Scientist: The target is a peptidase M10 metallopeptidase domain-containing protein from a Candidatus Bathyarchaeota archaeon, and we start from a 68-residue minibinder.

Target: MGCINLLTINQEFREEDLVEVILSALRYFPNELWDGINYIGNINIEYDFKINFRGEIYGAFLFKSLMENVRRFKKIFEIENILVALTCDPVVVSHYRFEKGNFKRINNLVRDYMCEDLGIISLFNVDEETSVRIAAHGLGHSQGLPHHSEPIDLMYVGLLNGSRLIEEGFCRECRVKLERKVTRI

Starting binder: MDGKYIDFEDLEEFLKAFEGLSLEEKIKRLDKYMKKEGVSKEEREALLEMFKKGKIDVMDIKWAVDLR

This is the structural model for those sequences.
């Protein structure tokens, strides 16, 4: 399965803590699923704009631009296994909503985007316990786990709502899927 | 600003389907997608106009539909 390649963005002096978040998330998974974490390092990227969040100003990334930068990084450095980009800065998705013949621009915060070979996680305004759960949820997506509409396990679509989960980690169905990724007959 | 949780599990597969397509082919596929998702004719025409002008791309249209 190979290693998870971890890249931190604008997180100088927090690298050890952030690696530990991912390591903690891996404890929810079968031990053999990955060979470990390959921490690539920290890069600094210029913020795309600023947001006001609860009276404070933060530099922020546009998700689209950040995704393009991370995808380019993966290609240039020929990273074969999943590359996870992790920041504590806000990542924003902008989209258009059509109302009364006009478009209104709507901005939302992104917590994670994970596909098989690339991931982006923003831990902006997230405590340590929640950070671990977000990381585990995202890595679950990278292995093909779908959302649950009910608060069954870490794959609950409303994970950040504070709802109590039936399973602390992954439910039986999800665990079976993960074990299949590891085992050969 | 809302803290909306965004799932992009199918974003890469969606984008791959547009690689190598002409502008006309992209427009046709986008209109079909928007129709399937129940987007009004007025909104589809407005989005496609912006797309033809290069003001938005395939990803912007997917988000305009999915995050409605």
């Amino acid at each position: 399965m190979g290693c998870i390649n971890l890249l931190t963005i604008n997180q100088e002096f927090r690298e050890e803590d952030l690696v530990e978040v991912i390591l903690s998330a891996l404890r929810y998974f079968p031990n053999e699923l990955w060979d470990g974490i390959n921490y690539i390092g920290n890069i600094n990227i210029e913020y795309d704009f600023k947001i006001n969040f609860r009276g404070e100003i933060y530099g922020a990334f546009l998700f689209k631009s950040l995704m393009e930068n991370v995808r380019r990084f993966k290609k240039i450095f020929e990273i074969e296994n999943i590359l996870v980009a992790l920041t504590c800065d806000p990542v924003v998705v902008s989209h258009y909503r059509f109302e009364k013949g006009n478009f209104k621009r709507i901005n939302n915060l992104v917590r994670d985007y994970m596909c098989e070979d690339l991931g982006i996680i923003s831990l902006f305004n997230v405590d340590e316990e929640t950070s671990v759960r977000i990381a585990a949820h995202g890595l679950g997506h990278s292995q093909g786990l779908p959302h649950h509409s009910e608060p069954i396990d870490l794959m609950y679509v409303g994970l950040l709502n504070g709802s109590r989960l039936i399973e602390e980690g992954f439910c039986r169905e999800c665990r079976v899927k993960l074990e299949r990724k590891v085992t050969r007959i | 600003m809302d803290g909306k949780y965004i799932d992009f599990e199918d974003l890469e597969e969606f984008l791959k389907a547009f690689e190598g397509l002409s502008l006309e082919e992209k427009i046709k596929r986008l209109d079909k997608y928007m129709k399937k998702e129940g987007v009004s004719k007025e909104e589809r025409e407005a989005l496609l106009e912006m797309f033809k002008k290069g003001k938005i791309d395939v990803m912007d249209i997917k988000w305009a539909v999915d995050l409605r």

How does it sit?

Colleague: All structures and binding effects here are computed, not measured. The binder's N-terminal loop runs along target Asn107 to Asp112, and helix 1 meets target Tyr113 and Arg71. Helix 3 covers target Phe98 and Phe103, while helix 4 lies against target Phe63 and Lys64.

Scientist: What happens with Lys4Arg, Glu42Ser, Asp57Glu and Arg68Gln?

Colleague: That mutant is a much poorer predicted binder. In the starting design, binder Lys4 touches target Asn108, Glu42 rests on target Phe98, Asp57 pairs with target Lys64, and Arg68 grazes target Arg97. The mutant has no reliable placement, so its contacts can't identify a cause.

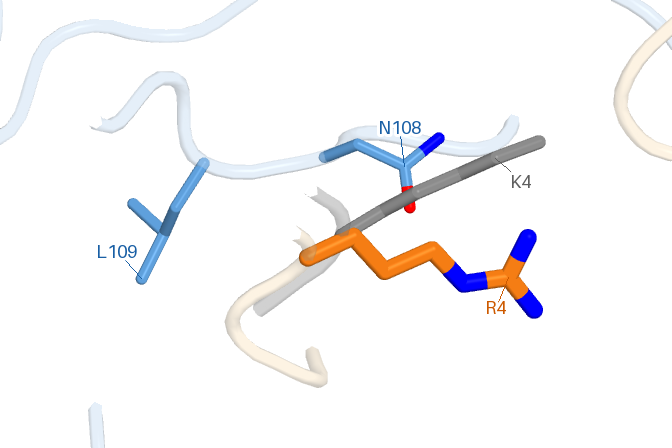
Lys4Arg near target Asn108 and Leu109, with the old side chain gray, the new one orange and target residues blue. Throughout, dashed lines are the polar contacts of just the one model drawn; some don't hold up in repeat predictions, and the text doesn't count them.

Scientist: And Asp2Glu, Glu43Phe and Ala46Gly?

Colleague: Predicted binding stays about level. In binder helix 3, Phe43 reaches target Arg97 and Phe103 as well as Phe98, while Gly46 largely gives up alanine's contact with target Phe103. Binder position 2 remains peripheral. Gains and losses may cancel, and the starting design remains the incumbent.

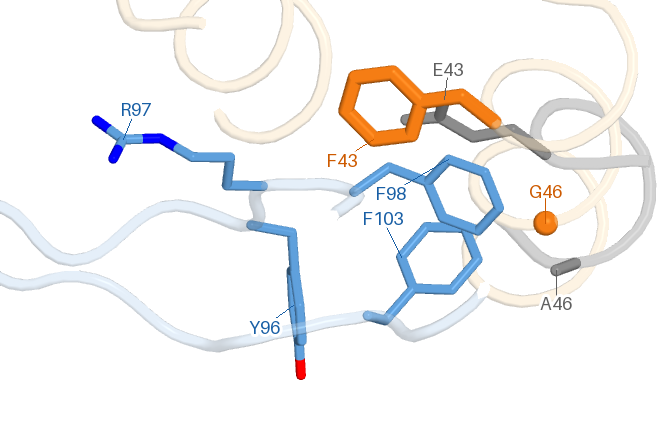
Glu43Phe and Ala46Gly beside target Arg97, Phe98 and Phe103.

Scientist: What about Ala46Gly alone?

Colleague: It is predicted to boost binding and becomes the incumbent. Without the methyl group, position 46 only brushes target Phe103, but binder Glu43 now reaches that ring, and binder Asp7 gains a hydrogen bond to target His141. Perhaps the extra room lets helix 3 settle differently.

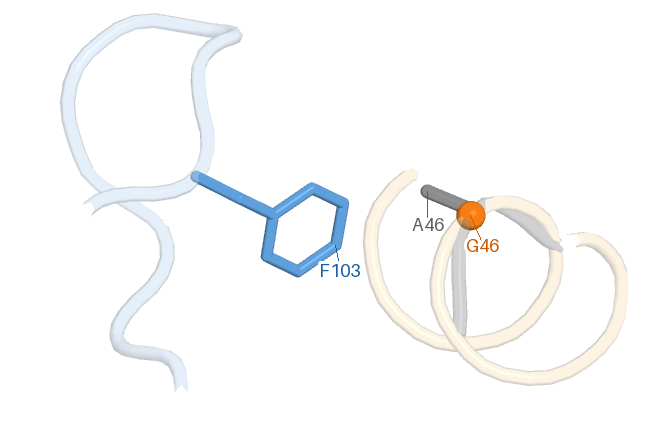
Ala46Gly beside target Phe103, with the old binder laid onto the new pose.

Scientist: How do Tyr5His, Glu42Val and Leu47Tyr fare?

Colleague: They are predicted to diminish binding sharply. The incumbent's Tyr5 lies against target Leu109, Arg111 and Leu160 and hydrogen-bonds to the backbone of target Phe124. Its Glu42 and Leu47 cover target Phe98 and Phe103. Both regions change together and no dependable pose emerges, leaving the cause open.

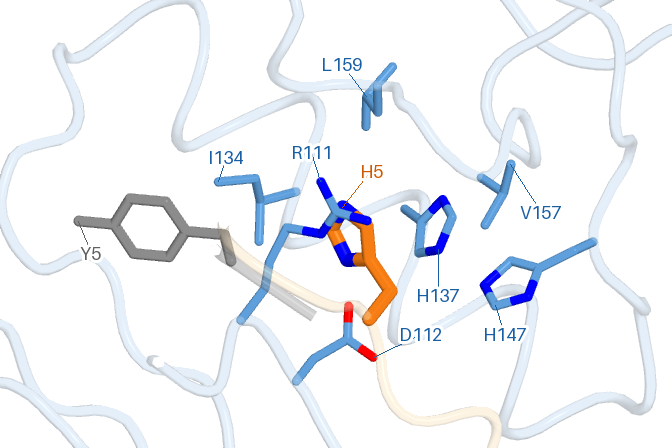
Tyr5His near target Arg111, His137 and His147, with the mutant laid onto the earlier pose.

Scientist: Take Phe8Arg, Glu9Asp, Leu11Ile and Glu12Leu.

Colleague: This is a poorer predicted binder. All four lie in binder helix 1. Arg8 trades phenylalanine's contacts with target Phe63, Val93 and Val110 for target Met114 and Cys115. The shorter Asp9 loses target His147, Ile11 loses target Phe63, and Leu12 cannot form a salt bridge with target Arg71. Binder Ile6 also loses backbone hydrogen bonds to target Leu109 and Arg111, so the disturbance seems to spread into the loop.

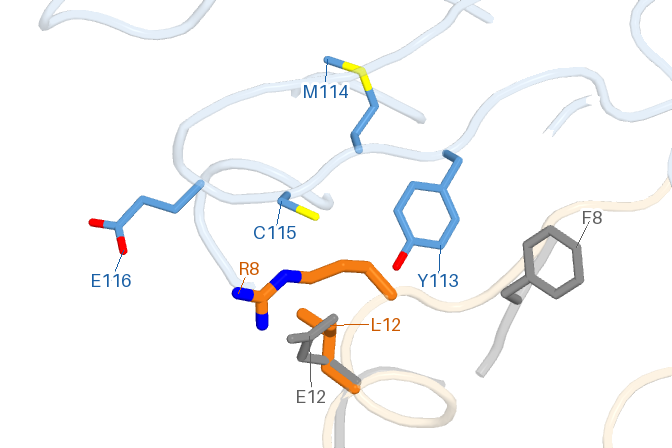
Phe8Arg and Glu12Leu near target Tyr113, Met114 and Cys115, with the old binder laid onto the new pose.

Scientist: What do Glu9Leu, Ile56Leu and Ala64Ile do?

Colleague: They make a far poorer predicted binder, and the pose shifts. Binder Leu9 touches target Gly144 instead of hydrogen-bonding to target His147. Binder Leu56 keeps target Tyr96, and Ile64 in helix 4 presses against target His95 and Tyr96, which alanine only skims. That bulk might displace the binder, whose Ile6 loses target Val93 and its backbone bond to target Leu109.

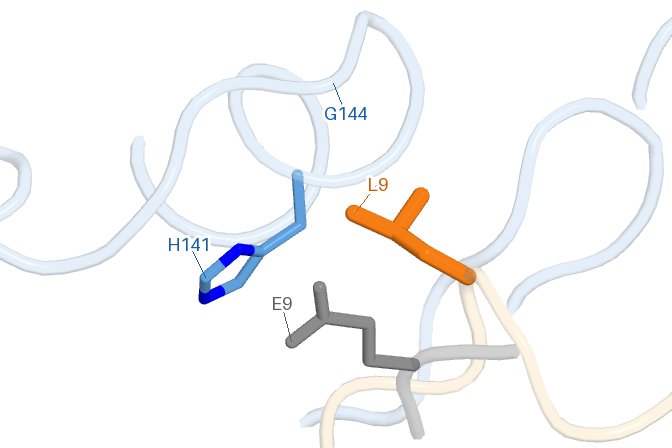
Glu9Leu near target His141 and Gly144, with the old binder laid onto the new pose.

Scientist: And Asp7Glu, Phe8Tyr, Glu43Asp and Ala64Ser?

Colleague: Predicted binding falls steeply. In the binder's loop, Glu7 keeps aspartate's hydrogen bonds to target His141 and His147 but loses target His137 and the salt bridge to target Arg111. Binder Tyr8 retains only target Tyr113, the shorter Asp43 withdraws from target Phe103, and Ser64 gains a bond to the backbone of target Tyr96. Even conservative mutations can together alter the fit considerably.

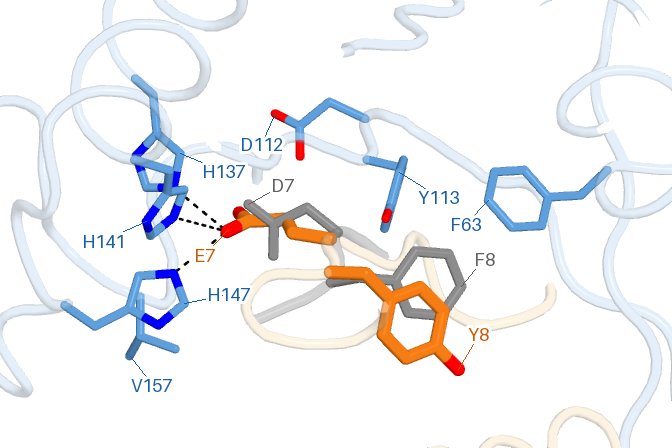
Asp7Glu and Phe8Tyr among target Tyr113, His137, His141 and His147.

Scientist: How about Tyr5Gly, Glu9Ala, Gly46Ala and Leu47Val?

Colleague: A large drop in binding is predicted, with no trustworthy pose. The mutant removes the ring that meets target Leu109 and Leu160 and the carboxylate that meets target His147. Beside target Phe103, it shortens binder Leu47 and restores the less favored Ala46. Their individual effects can't be separated.

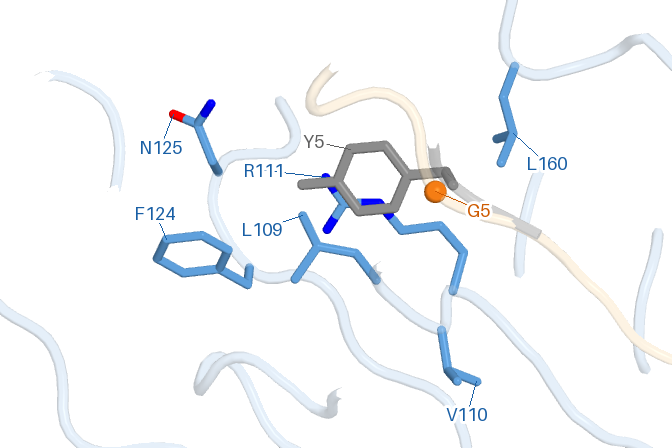
Tyr5Gly near target Leu109, Arg111, Phe124 and Leu160.

Scientist: What comes of Gly3Val, Phe8Ala and Glu49Lys?

Colleague: This is a better predicted binder and takes over as incumbent. Binder Val3 supplies a hydrophobic side chain against target Leu109 and Leu160, which binder Tyr5 leaves for target His141. Binder Asp2 gains a backbone bond to target Leu109. The small Ala8 sits against target Tyr113, Met114 and Cys115, giving up target Phe63, Val93 and Val110, while binder position 49 stays off the interface. The rearranged loop may explain the gain, though no mutation is isolated.

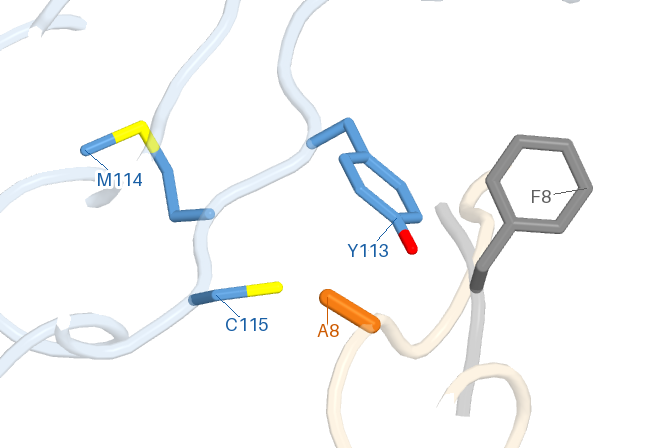
Phe8Ala beside target Tyr113, Met114 and Cys115, with the old binder laid onto the new pose.

Scientist: And Glu12Leu by itself?

Colleague: Predicted binding hardly moves, so the incumbent stays. Binder Leu12 keeps target Cys115 but loses the salt bridge to target Arg71 and the hydrogen bond to target Tyr113. Those polar links appear dispensable here, perhaps because water competes for them.

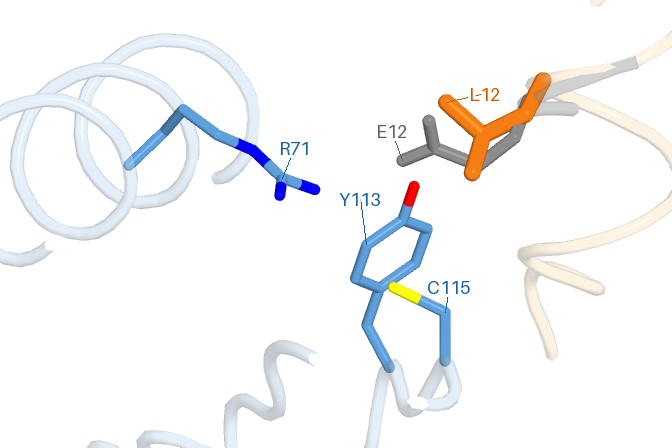
Glu12Leu near target Arg71, Tyr113 and Cys115.

Scientist: What does Asp2Glu do alone?

Colleague: It leaves predicted binding essentially unchanged. Binder Glu2 keeps the backbone bond to target Leu109 and adds one from its backbone to target Asn108. This position seems to work through its main chain, making side-chain length unimportant.

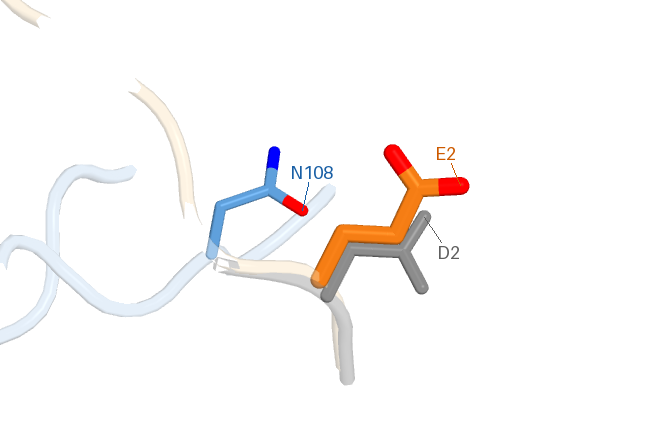
Asp2Glu beside target Asn108.

Scientist: Consider Glu12Ser, Glu42Ile, Asp60Asn and Arg68Glu.

Colleague: The combination is predicted to diminish binding greatly. Binder Ser12 loses all steady contact, including target Cys115, which leucine retains. Binder Ile42 still meets target Phe98, and position 68 remains marginal. In helix 4, neutral Asn60 exchanges the salt bridge with target Lys64 for a bond to the backbone of target Ser94. Binder Trp63 also loses target Lys64, so that lost charge pair is one plausible contributor.

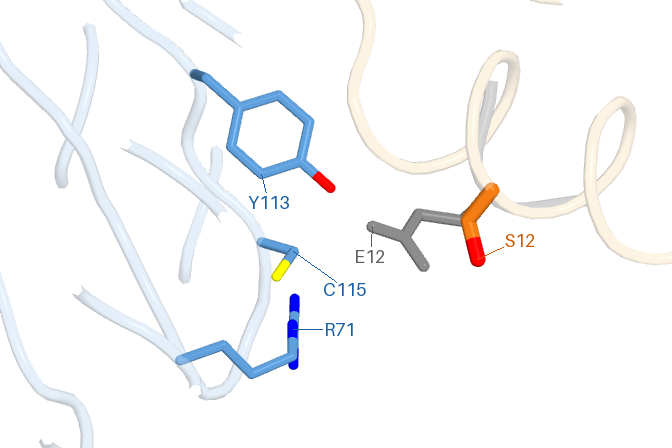
Glu12Ser near target Arg71, Tyr113 and Cys115.

Scientist: What about Glu43Met?

Colleague: It is neither a better nor a poorer predicted binder. Methionine lies against target Phe98 and Phe103 just as glutamate does, suggesting that reach matters more than charge at this binder position.

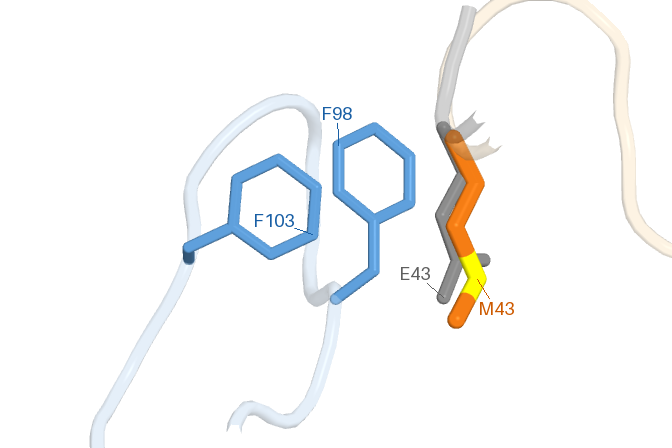
Glu43Met against target Phe98 and Phe103.

Scientist: How do Lys4Ala, Glu9Arg, Met59Gln and Trp63Leu turn out?

Colleague: Together they are predicted to boost binding, giving a new incumbent. Binder Glu9 has no steady contact by now, whereas Arg9 forms a salt bridge with target Glu116. Binder Ala4 preserves the contact with target Asn108 and the backbone bond to target Leu109. In helix 4, Gln59 keeps target Lys64 but loses target Met67, and Leu63 leaves target Phe63 and Lys64, only grazing target Val93 and His95. The new charge pair could help, but the credit belongs to the set.

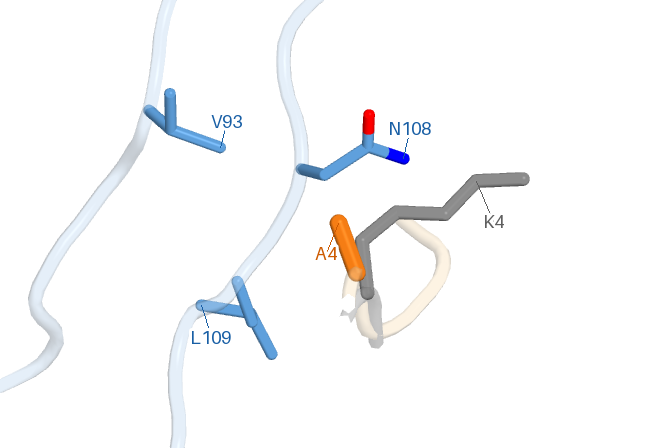
Lys4Ala near target Val93, Asn108 and Leu109.

Scientist: And Ile6Glu, Leu15Gln, Glu42Met and Met50Tyr?

Colleague: That mutant is a much poorer predicted binder, without a credible pose. The incumbent's Ile6 nestles against target Phe63, Val93 and Tyr113, a hydrophobic patch where a carboxylate would probably be costly. However, binder Glu42 and Met50 also touch target Phe98 and Phe103, and Leu15 skims target Arg71, so the cause is uncertain.

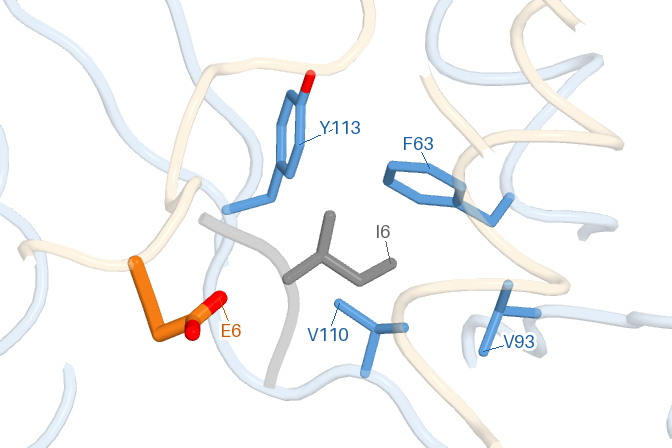
Ile6Glu among target Phe63, Val93, Val110 and Tyr113, with the mutant laid onto the earlier pose.

Scientist: What happens with Asp2Leu, Val3Phe and Tyr5Asn?

Colleague: Predicted binding is much the same, and the incumbent stays. Binder Leu2 keeps the backbone bond to target Leu109, though not the one to target Asn108. Binder Phe3 meets target Leu109 and Arg111 as valine does, and Asn5 retains target His147 while losing target His141. With its backbone pairing intact, the loop seems to tolerate varied side chains here.

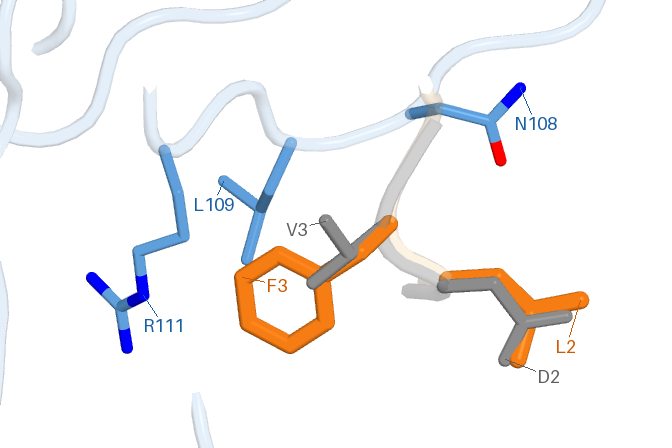
Val3Phe and Asp2Leu along target Asn108, Leu109 and Arg111.

Scientist: Which design comes out best overall?

Colleague: The one carrying Gly3Val, Lys4Ala, Phe8Ala, Glu9Arg, Ala46Gly, Glu49Lys, Met59Gln and Trp63Leu. It is a far better predicted binder than the start, with a confidently modelled interface.

Final binder: MDVAYIDARDLEEFLKAFEGLSLEEKIKRLDKYMKKEGVSKEEREGLLKMFKKGKIDVQDIKLAVDLR

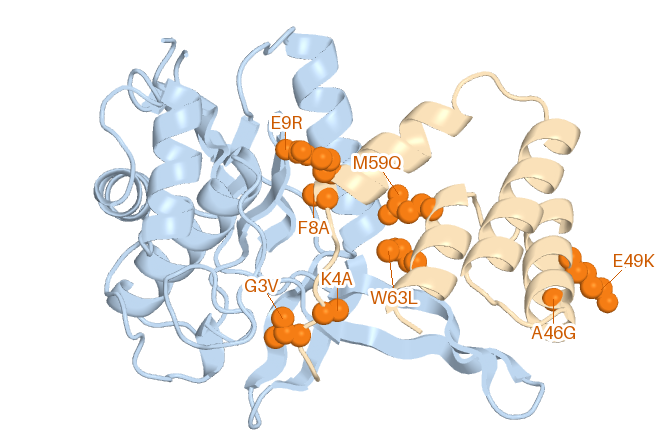
The final complex, with the target pale blue, the binder pale orange and side chains that differ from the start as orange spheres.

Scientist: So what does this target want from a binder?

Colleague: The predictions favor an N-terminal loop whose positions 2 and 4 pair through their backbones with target Leu109, with hydrophobic side chains at 3 and 6, the latter against target Phe63, Val93 and Tyr113. In helix 1, they favor a small residue at 8 and arginine at 9 facing target Glu116, although both arrive alongside other mutations. Binder position 12 accepts glutamate or leucine.

Around target Phe98 and Phe103, they favor glycine at binder position 46, the only gain isolated, with long side chains at 43, 47 and 50. The best design also keeps binder Asp57 and Asp60 paired with target Lys64.

The predictions argue against a charge at binder position 6, shortening 12, 43 or 47, neutralizing 60 or adding bulk at 64. Each warning comes from combined mutations, so each remains an inference.